The target was an E2 ubiquitin-conjugating enzyme.

Target sequence: MSTPARKRLMRDFKRLQQDPPAGISGAPQDNNIMFWNAVIFGPDDTPWDGGTFKLTLQFMEDYPNKPPTVRFVSRMFHPNIYADGSICLDILQNQWSPIYDVAAILTSIQSLLCDPNPNSPANSEAARMFSENKREYNRRVREIVEQSWTAD

Starting binder sequence: DEEIKRVRRKMMRFLKKYPLAIFPGDSGGITRPERLKKLIEEHPEVLKELDELLKEVLEARKKVSSKEVDRMVEMLEKLREEFKEVLNQ

Co-folded model of the target and the binder:
């Protein structure tokens, strides 16, 4: 029997297939539409260029009234991304709206990569480096990009 | 460097075309070997495309000394070995 959350996720998946945002890919796991794999590619001509960052999204039956839990599987070095891969992003927290779909979530996270929010530090080392030593920050990002190709 | 960017773009084009090759390990309710087998069944051209890409990245490695290119080779060689393993089952 199909629930409202599952029906909405089927629509989100169809929209993502028909009109995929650049540098975004996502799909439900074969036997669980409530749990998705996703990839965010680093934008061209940024320090993130070439990055192939894997994420998971866990939905609950109250979706779209509440956001999914989104977590990076890839190792990250970013002011707003915790060591365990969870993400400090307003639309996943207090600025969530049911009008956001999976494409909007992933696009917002991709945008966050190049535009850290100084008011939501999740990684103090990355936040400090971003503001005080951009050259070293970018070098660490390039290491993270390269790691995204080989790490699970 | 122009050569590094060229092969990076080619690798990114391949990965964007075949996201099943890069999704996390056993996620998706099936094992990674099962997922790669499904990819080959649905898109048998992936094997030829991977071989051609690996050849280009190896040629780039001869032209430039780059840690990034070395990492690309590592990724692509590992993926090719995984496909070979799946095909030998």
């Amino acid at each position: 029997m199909s629930t409202p959350a599952r029906k909405r996720l089927m629509r989100d998946f169809k929209r993502l297939q028909q009109d995929p945002p650049a540098g975004i890919s996502g799909a439900p796991q074969d036997n669980n539409i409530m749990f998705w794999n996703a990839v965010i590619f680093g934008p061209d001509d940024t320090p993130w260029d070439g990055g192939t960052f894997k994420l998971t999204l866990q939905f609950m039956e109250d979706y779209p009234n509440k956001p999914p839990t989104v977590r990076f599987v890839s190792r990250m070095f970013h002011p707003n991304i915790y060591a365990d891969g969870s993400i400090c992003l307003d639309i996943l927290q207090n600025q969530w709206s049911p009008i956001y779909d999976v494409a909007a979530i992933l696009t917002s996270i991709q945008s966050l990569l190049c535009d850290p929010n100084p008011n939501s530090p999740a990684n103090s080392e990355a936040a400090r480096m971003f503001s005080e030593n951009k050259r070293e920050y970018n070098r660490r990002v390039r290491e993270i990009v390269e790691q995204s190709w080989t790490a699970d | 460097d122009e050569e590094i960017k060229r092969v990076r773009r080619k690798m990114m084009r391949f990965l964007k075309k075949y996201p099943l090759a890069i999704f996390p390990g056993d996620s998706g309710g099936i094992t990674r070997p099962e997922r790669l087998k499904k990819l080959i069944e649905e898109h048998p051209e992936v094997l030829k495309e991977l071989d051609e890409l690996l050849k280009e990245v190896l040629e780039a490695r001869k032209k430039v000394s780059s840690k990034e290119v070395d990492r690309m080779v590592e990724m692509l060689e590992k993926l090719r070995e995984e496909f070979k393993e799946v095909l030998n089952q």

All structures and outcomes here were computed, so statements about binding describe a predicted interface that no experiment has tested.

The first candidate swapped binder Leu15 to Val and ranked far worse than the starting design. Leu15, in helix 1, had rested against target Phe41, and with valine the binder could not be placed reliably. The shorter, β-branched side chain may have both lacked the reach and suited the helix less well.

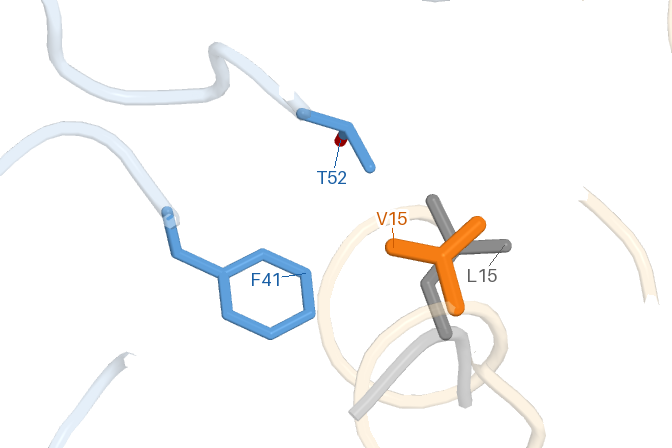
Binder Leu15 to Val beside target Phe41 and Thr52, with the old side chain gray, the new one orange and target residues blue. Throughout, dashed lines are the polar contacts of just the one model drawn; the text follows the consensus of the predictions, so the two can differ.

Swapping binder Pro19 to Gln brought a large predicted loss. The proline, further along helix 1, had touched target Ser25. No dependable pose remained to inspect, but a long polar side chain may have been hard to accommodate so near the target.

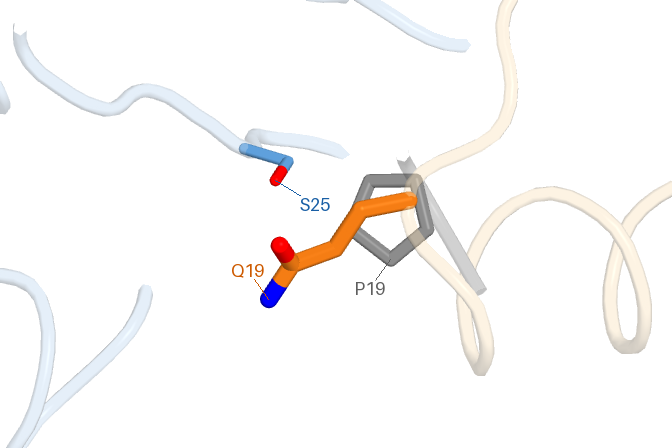
Binder Pro19 to Gln near target Ser25, with the variant laid onto the earlier pose.

The next candidate combined binder Leu15 to Val with Glu68 to Lys and scored far below the starting design. Glu68, in helix 4, had formed a salt bridge with target Arg142 and leaned on target Trp149, though it also lay near the like-charged target Glu146. Lysine would have turned that bridge into a repulsion. No convincing complex emerged, but Val15 alone had already had that effect, so the cost of the charge reversal was unknown.

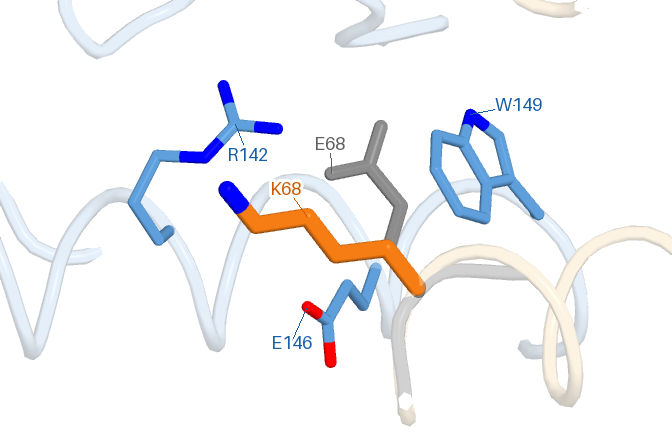
Binder Glu68 to Lys among target Arg142, Glu146 and Trp149, with the variant laid onto the earlier pose.

Binder Pro24 to Glu, in the loop after helix 1, gave a large predicted gain. Proline had lain against target Asn37, Lys54 and Val73, whereas glutamate kept only Asn37 and added a hydrogen bond to it. Elsewhere, binder Lys5 gained a salt bridge to target Asp45, while binder Ser27 and Gly28 lost hydrogen bonds to target Asn37 and Gln29. The benefit may have come from the new polar contacts or from a resettling of the loop. This candidate became the current lead.

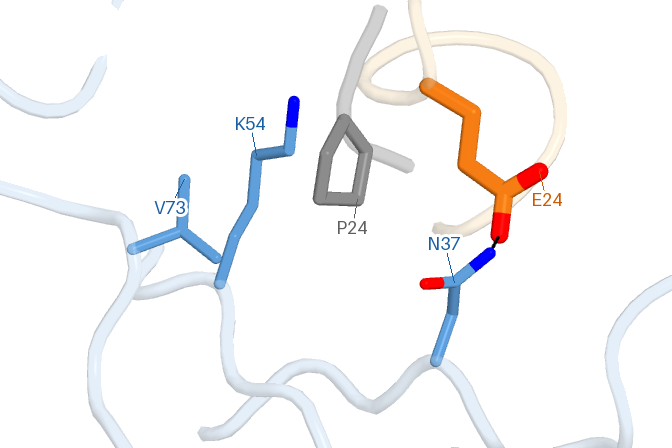
Binder Pro24 to Glu with target Asn37, Lys54 and Val73.

With binder Leu20 to Met, predicted binding was reduced. In the current lead, this helix 1 leucine nestled against Gly26, Ala27, Asn37 and Ala38 on the target's strands. Methionine made no lasting contact, suggesting that the patch needed leucine's shape as well as its hydrophobicity. New contacts from binder Ile22 to target Lys54 and binder Lys38 to target Asp30 did not compensate.

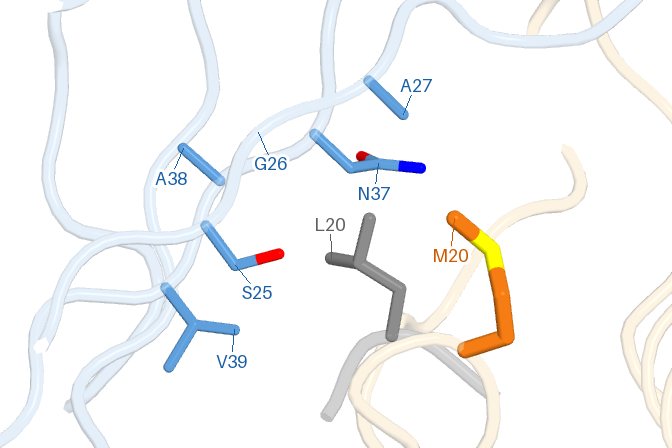
Binder Leu20 to Met over target Gly26, Ala27, Asn37 and Ala38.

A candidate carrying binder Met12 to Gln and Leu20 to Tyr ranked far worse than the current lead. In helix 1, Gln12 kept methionine's contact with target Phe41 but lost target Gly50. Tyr20 retained only target Ala27 from the leucine's patch and hydrogen-bonded to the backbone of target Pro28. The binder shifted, its Arg9 leaving target Asp44 and Asp45 as its Lys67 paired with target Glu146. Either added polarity at 12 or bulk at 20 could have been responsible.

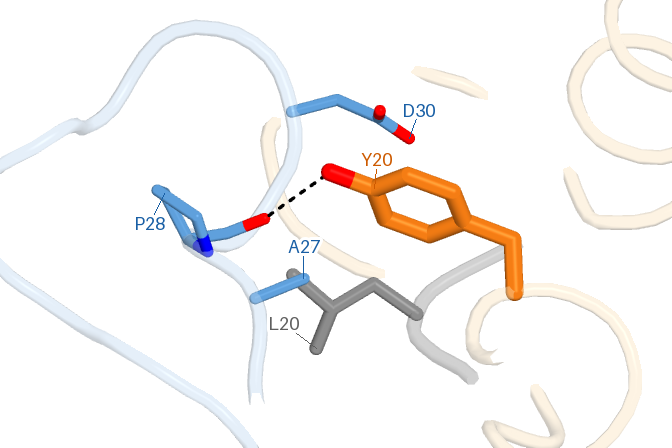
Binder Leu20 to Tyr near target Ala27, Pro28 and Asp30, with the old binder laid onto the new pose.

Binder Lys16 to Pro was predicted to be strongly deleterious. Lysine had lain against target Phe41, and the variant found no trustworthy binding position. Proline lacks the amide hydrogen needed for helical hydrogen bonding, so it probably distorted helix 1 besides removing that contact.

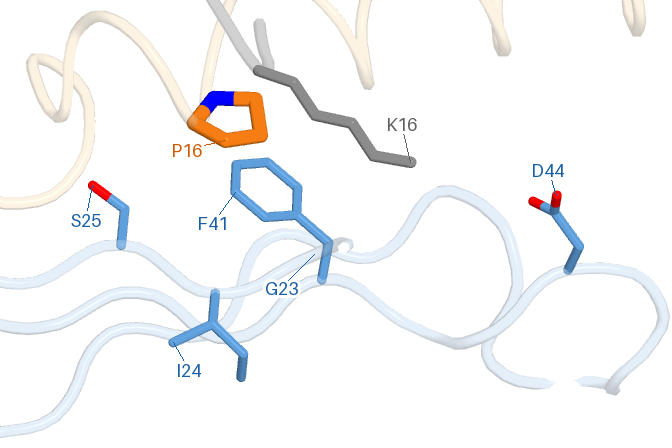
Binder Lys16 to Pro near target Ser25, Phe41 and Asp44.

Predicted binding was improved by swapping binder Lys67 to Arg in helix 4. Lysine had only grazed target Glu146, whereas arginine formed a salt bridge with it, plausibly helped by its longer reach and broad guanidinium group. Binder Ser27 also came against target Gln29. The current lead now carried Glu24 and Arg67.

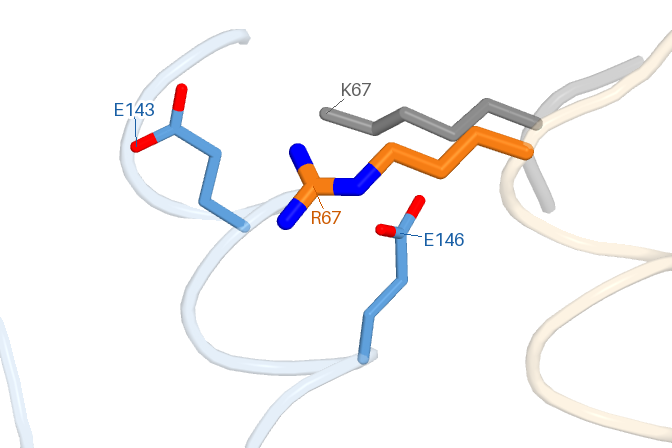
Binder Lys67 to Arg beside target Glu143 and Glu146.

The next candidate paired binder Pro19 to Ala with Glu24 to Pro, a reversion, and scored above the current lead. Where Pro19 had touched target Ser25 and Phe41, Ala19 sat on Val39 and Phe41. The restored Pro24 gave up glutamate's hydrogen bond and only brushed target Asn37 and Lys54. Around it, binder Gly25 and Asp26 gained backbone hydrogen bonds to target Asn37 and Gln29, and binder Phe23 reached target Trp149, although binder Leu15, Ser27 and Ile30 lost contacts. Alanine may have let the helix end and loop settle in a way that suited Pro24, but neither swap was tested alone on this background. Both entered the current lead alongside Arg67.

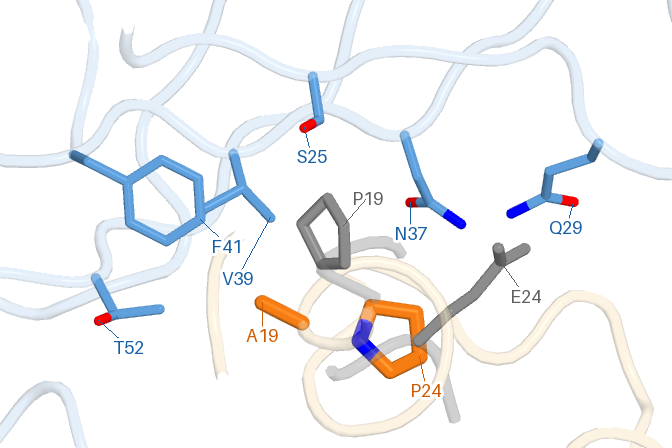
Binder Pro19 to Ala and Glu24 to Pro with target Ser25, Gln29, Asn37, Val39 and Phe41.

Binder Lys5 to Arg left predicted binding essentially unchanged. This helix 1 lysine had no persistent partner in the current lead, and arginine made a salt bridge with target Asp45. Perhaps that bridge barely repaid the cost of ordering and desolvating the side chain. The swap was not kept.

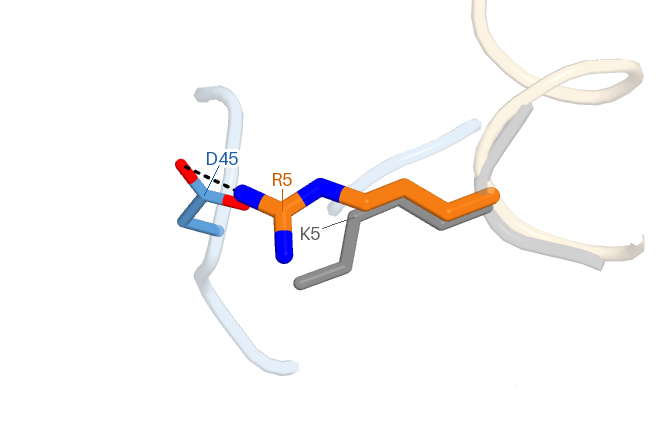
Binder Lys5 to Arg beside target Asp45.

Changing binder Pro24 to Met produced a predicted loss. Methionine engaged target Asn37 and Lys54 more fully than proline had, but binder Gly25 lost its hydrogen bond to target Asn37, and binder Asp26 lost its bonds to target Gln29. On this background, proline's value seemed to lie in shaping the loop for its neighbours.

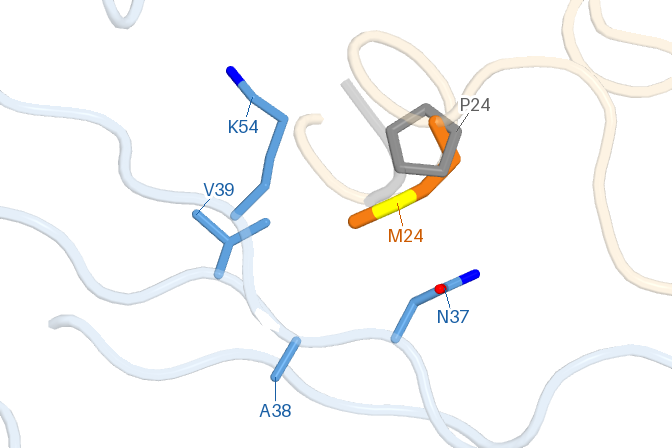
Binder Pro24 to Met with target Asn37, Ala38, Val39 and Lys54.

The candidate with binder Met11 to Ile scored far below the current lead. Met11 had extended from helix 1 to target Trp149, while isoleucine held no stable contact. Binder Phe23 also lost that tryptophan, and binder Leu20 slipped from target Asn37 and Ala38. A shorter, branched side chain apparently could not reach the indole ring, with consequences across the interface.

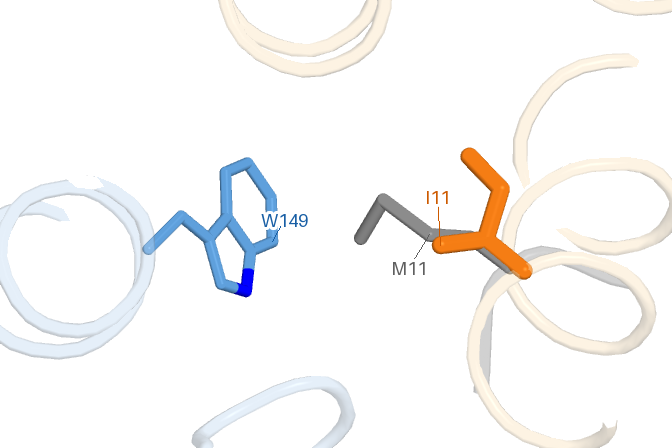
Binder Met11 to Ile beside target Trp149.

Binder Met12 to Leu was predicted to be neutral. Leucine covered target Phe41 and Gly50 just as methionine had, with some repacking nearby, suggesting that either aliphatic shape could serve here. The current lead retained Met12.

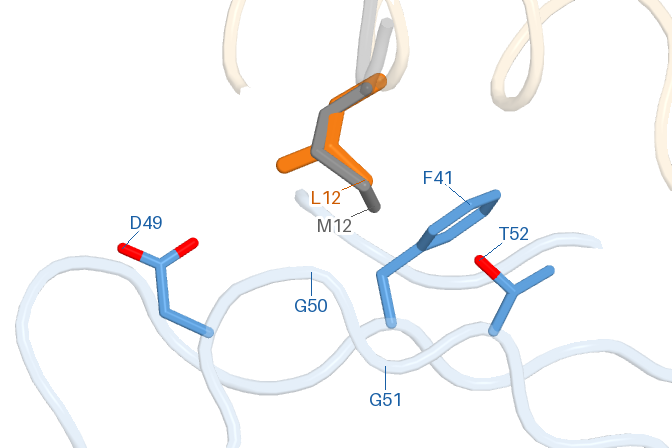
Binder Met12 to Leu near target Phe41, Gly50 and Thr52.

Together, binder Leu20 to Trp and Asp26 to Thr caused a large predicted loss. Tryptophan failed to settle on the strand patch that leucine had occupied. In the loop, Asp26 had hydrogen-bonded to target Gln29 and Asn37 and touched target Phe35, whereas threonine merely skimmed target Ala27 and Asn37. Binder Phe23 also moved from target Lys54 and Trp149 to Val39 and Phe41. Both swapped positions lost contacts, so the blame could not be divided.

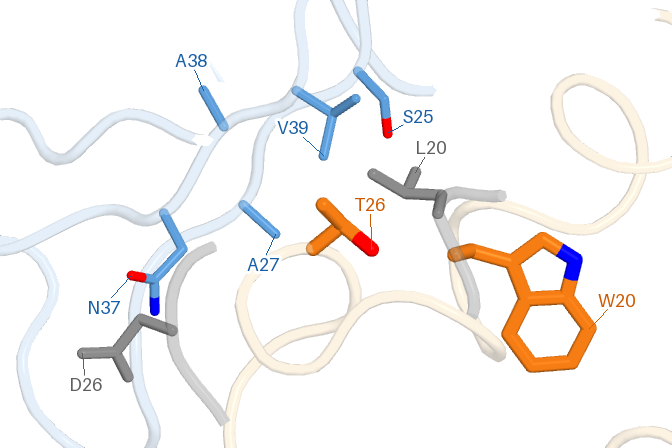
Binder Leu20 to Trp and Asp26 to Thr near target Ala27, Asn37 and Val39, with the old binder laid onto the new pose.

Binder Lys16 to Val with Leu20 to Ile ranked far worse than the current lead. The original residues had covered target Phe41 and the patch around target Ala27, and the variant yielded no reliable complex. Two β-branched residues may have strained helix 1 or fitted the surface poorly, but there were no contacts to decide the matter.

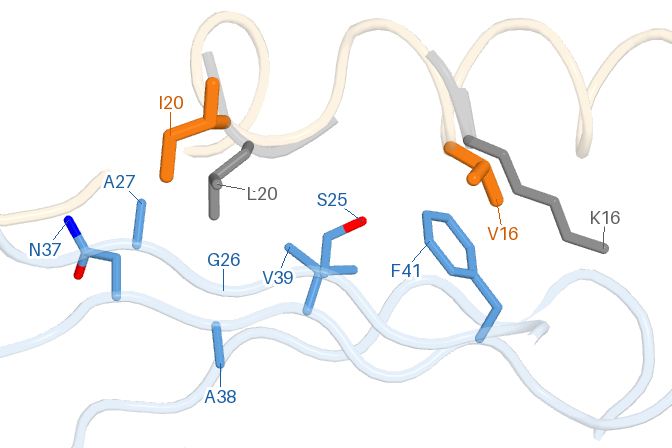
Binder Lys16 to Val and Leu20 to Ile near target Ala27, Asn37 and Phe41, with the variant laid onto the earlier pose.

The best design overall was therefore the candidate that introduced Ala19 and restored Pro24. It differed from the start only by Pro19 to Ala and Lys67 to Arg, yet ranked far better and had a confidently predicted interface.

Final binder sequence: DEEIKRVRRKMMRFLKKYALAIFPGDSGGITRPERLKKLIEEHPEVLKELDELLKEVLEARKKVSSREVDRMVEMLEKLREEFKEVLNQ

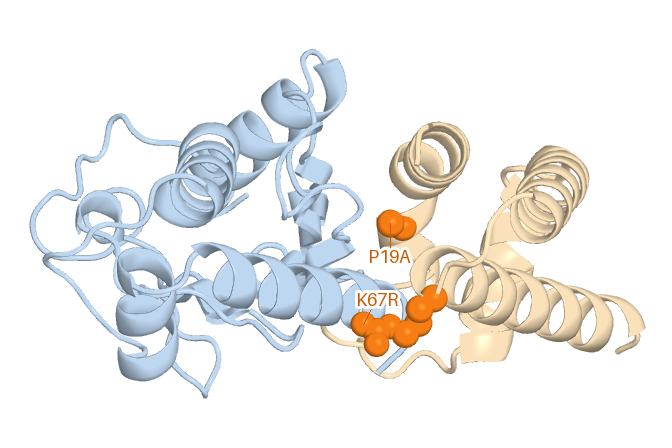
The final complex, with the target pale blue, the binder pale orange and the changed side chains, Ala19 and Arg67, as orange spheres.

The predictions favored a binder whose helix 1 fitted closely against the target's strands: a small alanine at 19 over target Val39 and Phe41, leucines at 15 and 20, and methionine or leucine at 12, with Lys16 retained beside target Phe41. Target Trp149 was surrounded by binder Met11, Phe23, Glu68, Arg71, Met72 and Met75, and a long, unbranched side chain appeared important at 11. In the loop, the best arrangement had binder Gly25 and Asp26 hydrogen-bonding to target Asn37 and Gln29. The preference at binder position 24 depended on context, with glutamate ahead of proline in the starting design and proline ahead of methionine later.

Complementary charges completed the modelled interface, with binder Arg8 and Arg9 facing the target's Asp45 and Asp49 loop, and binder Lys38, Arg67 and Glu68 pairing with target Asp30, Glu146 and Arg142 respectively. An added salt bridge brought a predicted gain at binder position 67 but none at 5. The predictions argued against proline at 16, glutamine at 19, β-branched residues at 11 and 15, and replacing Leu20, although only methionine was tried there on its own.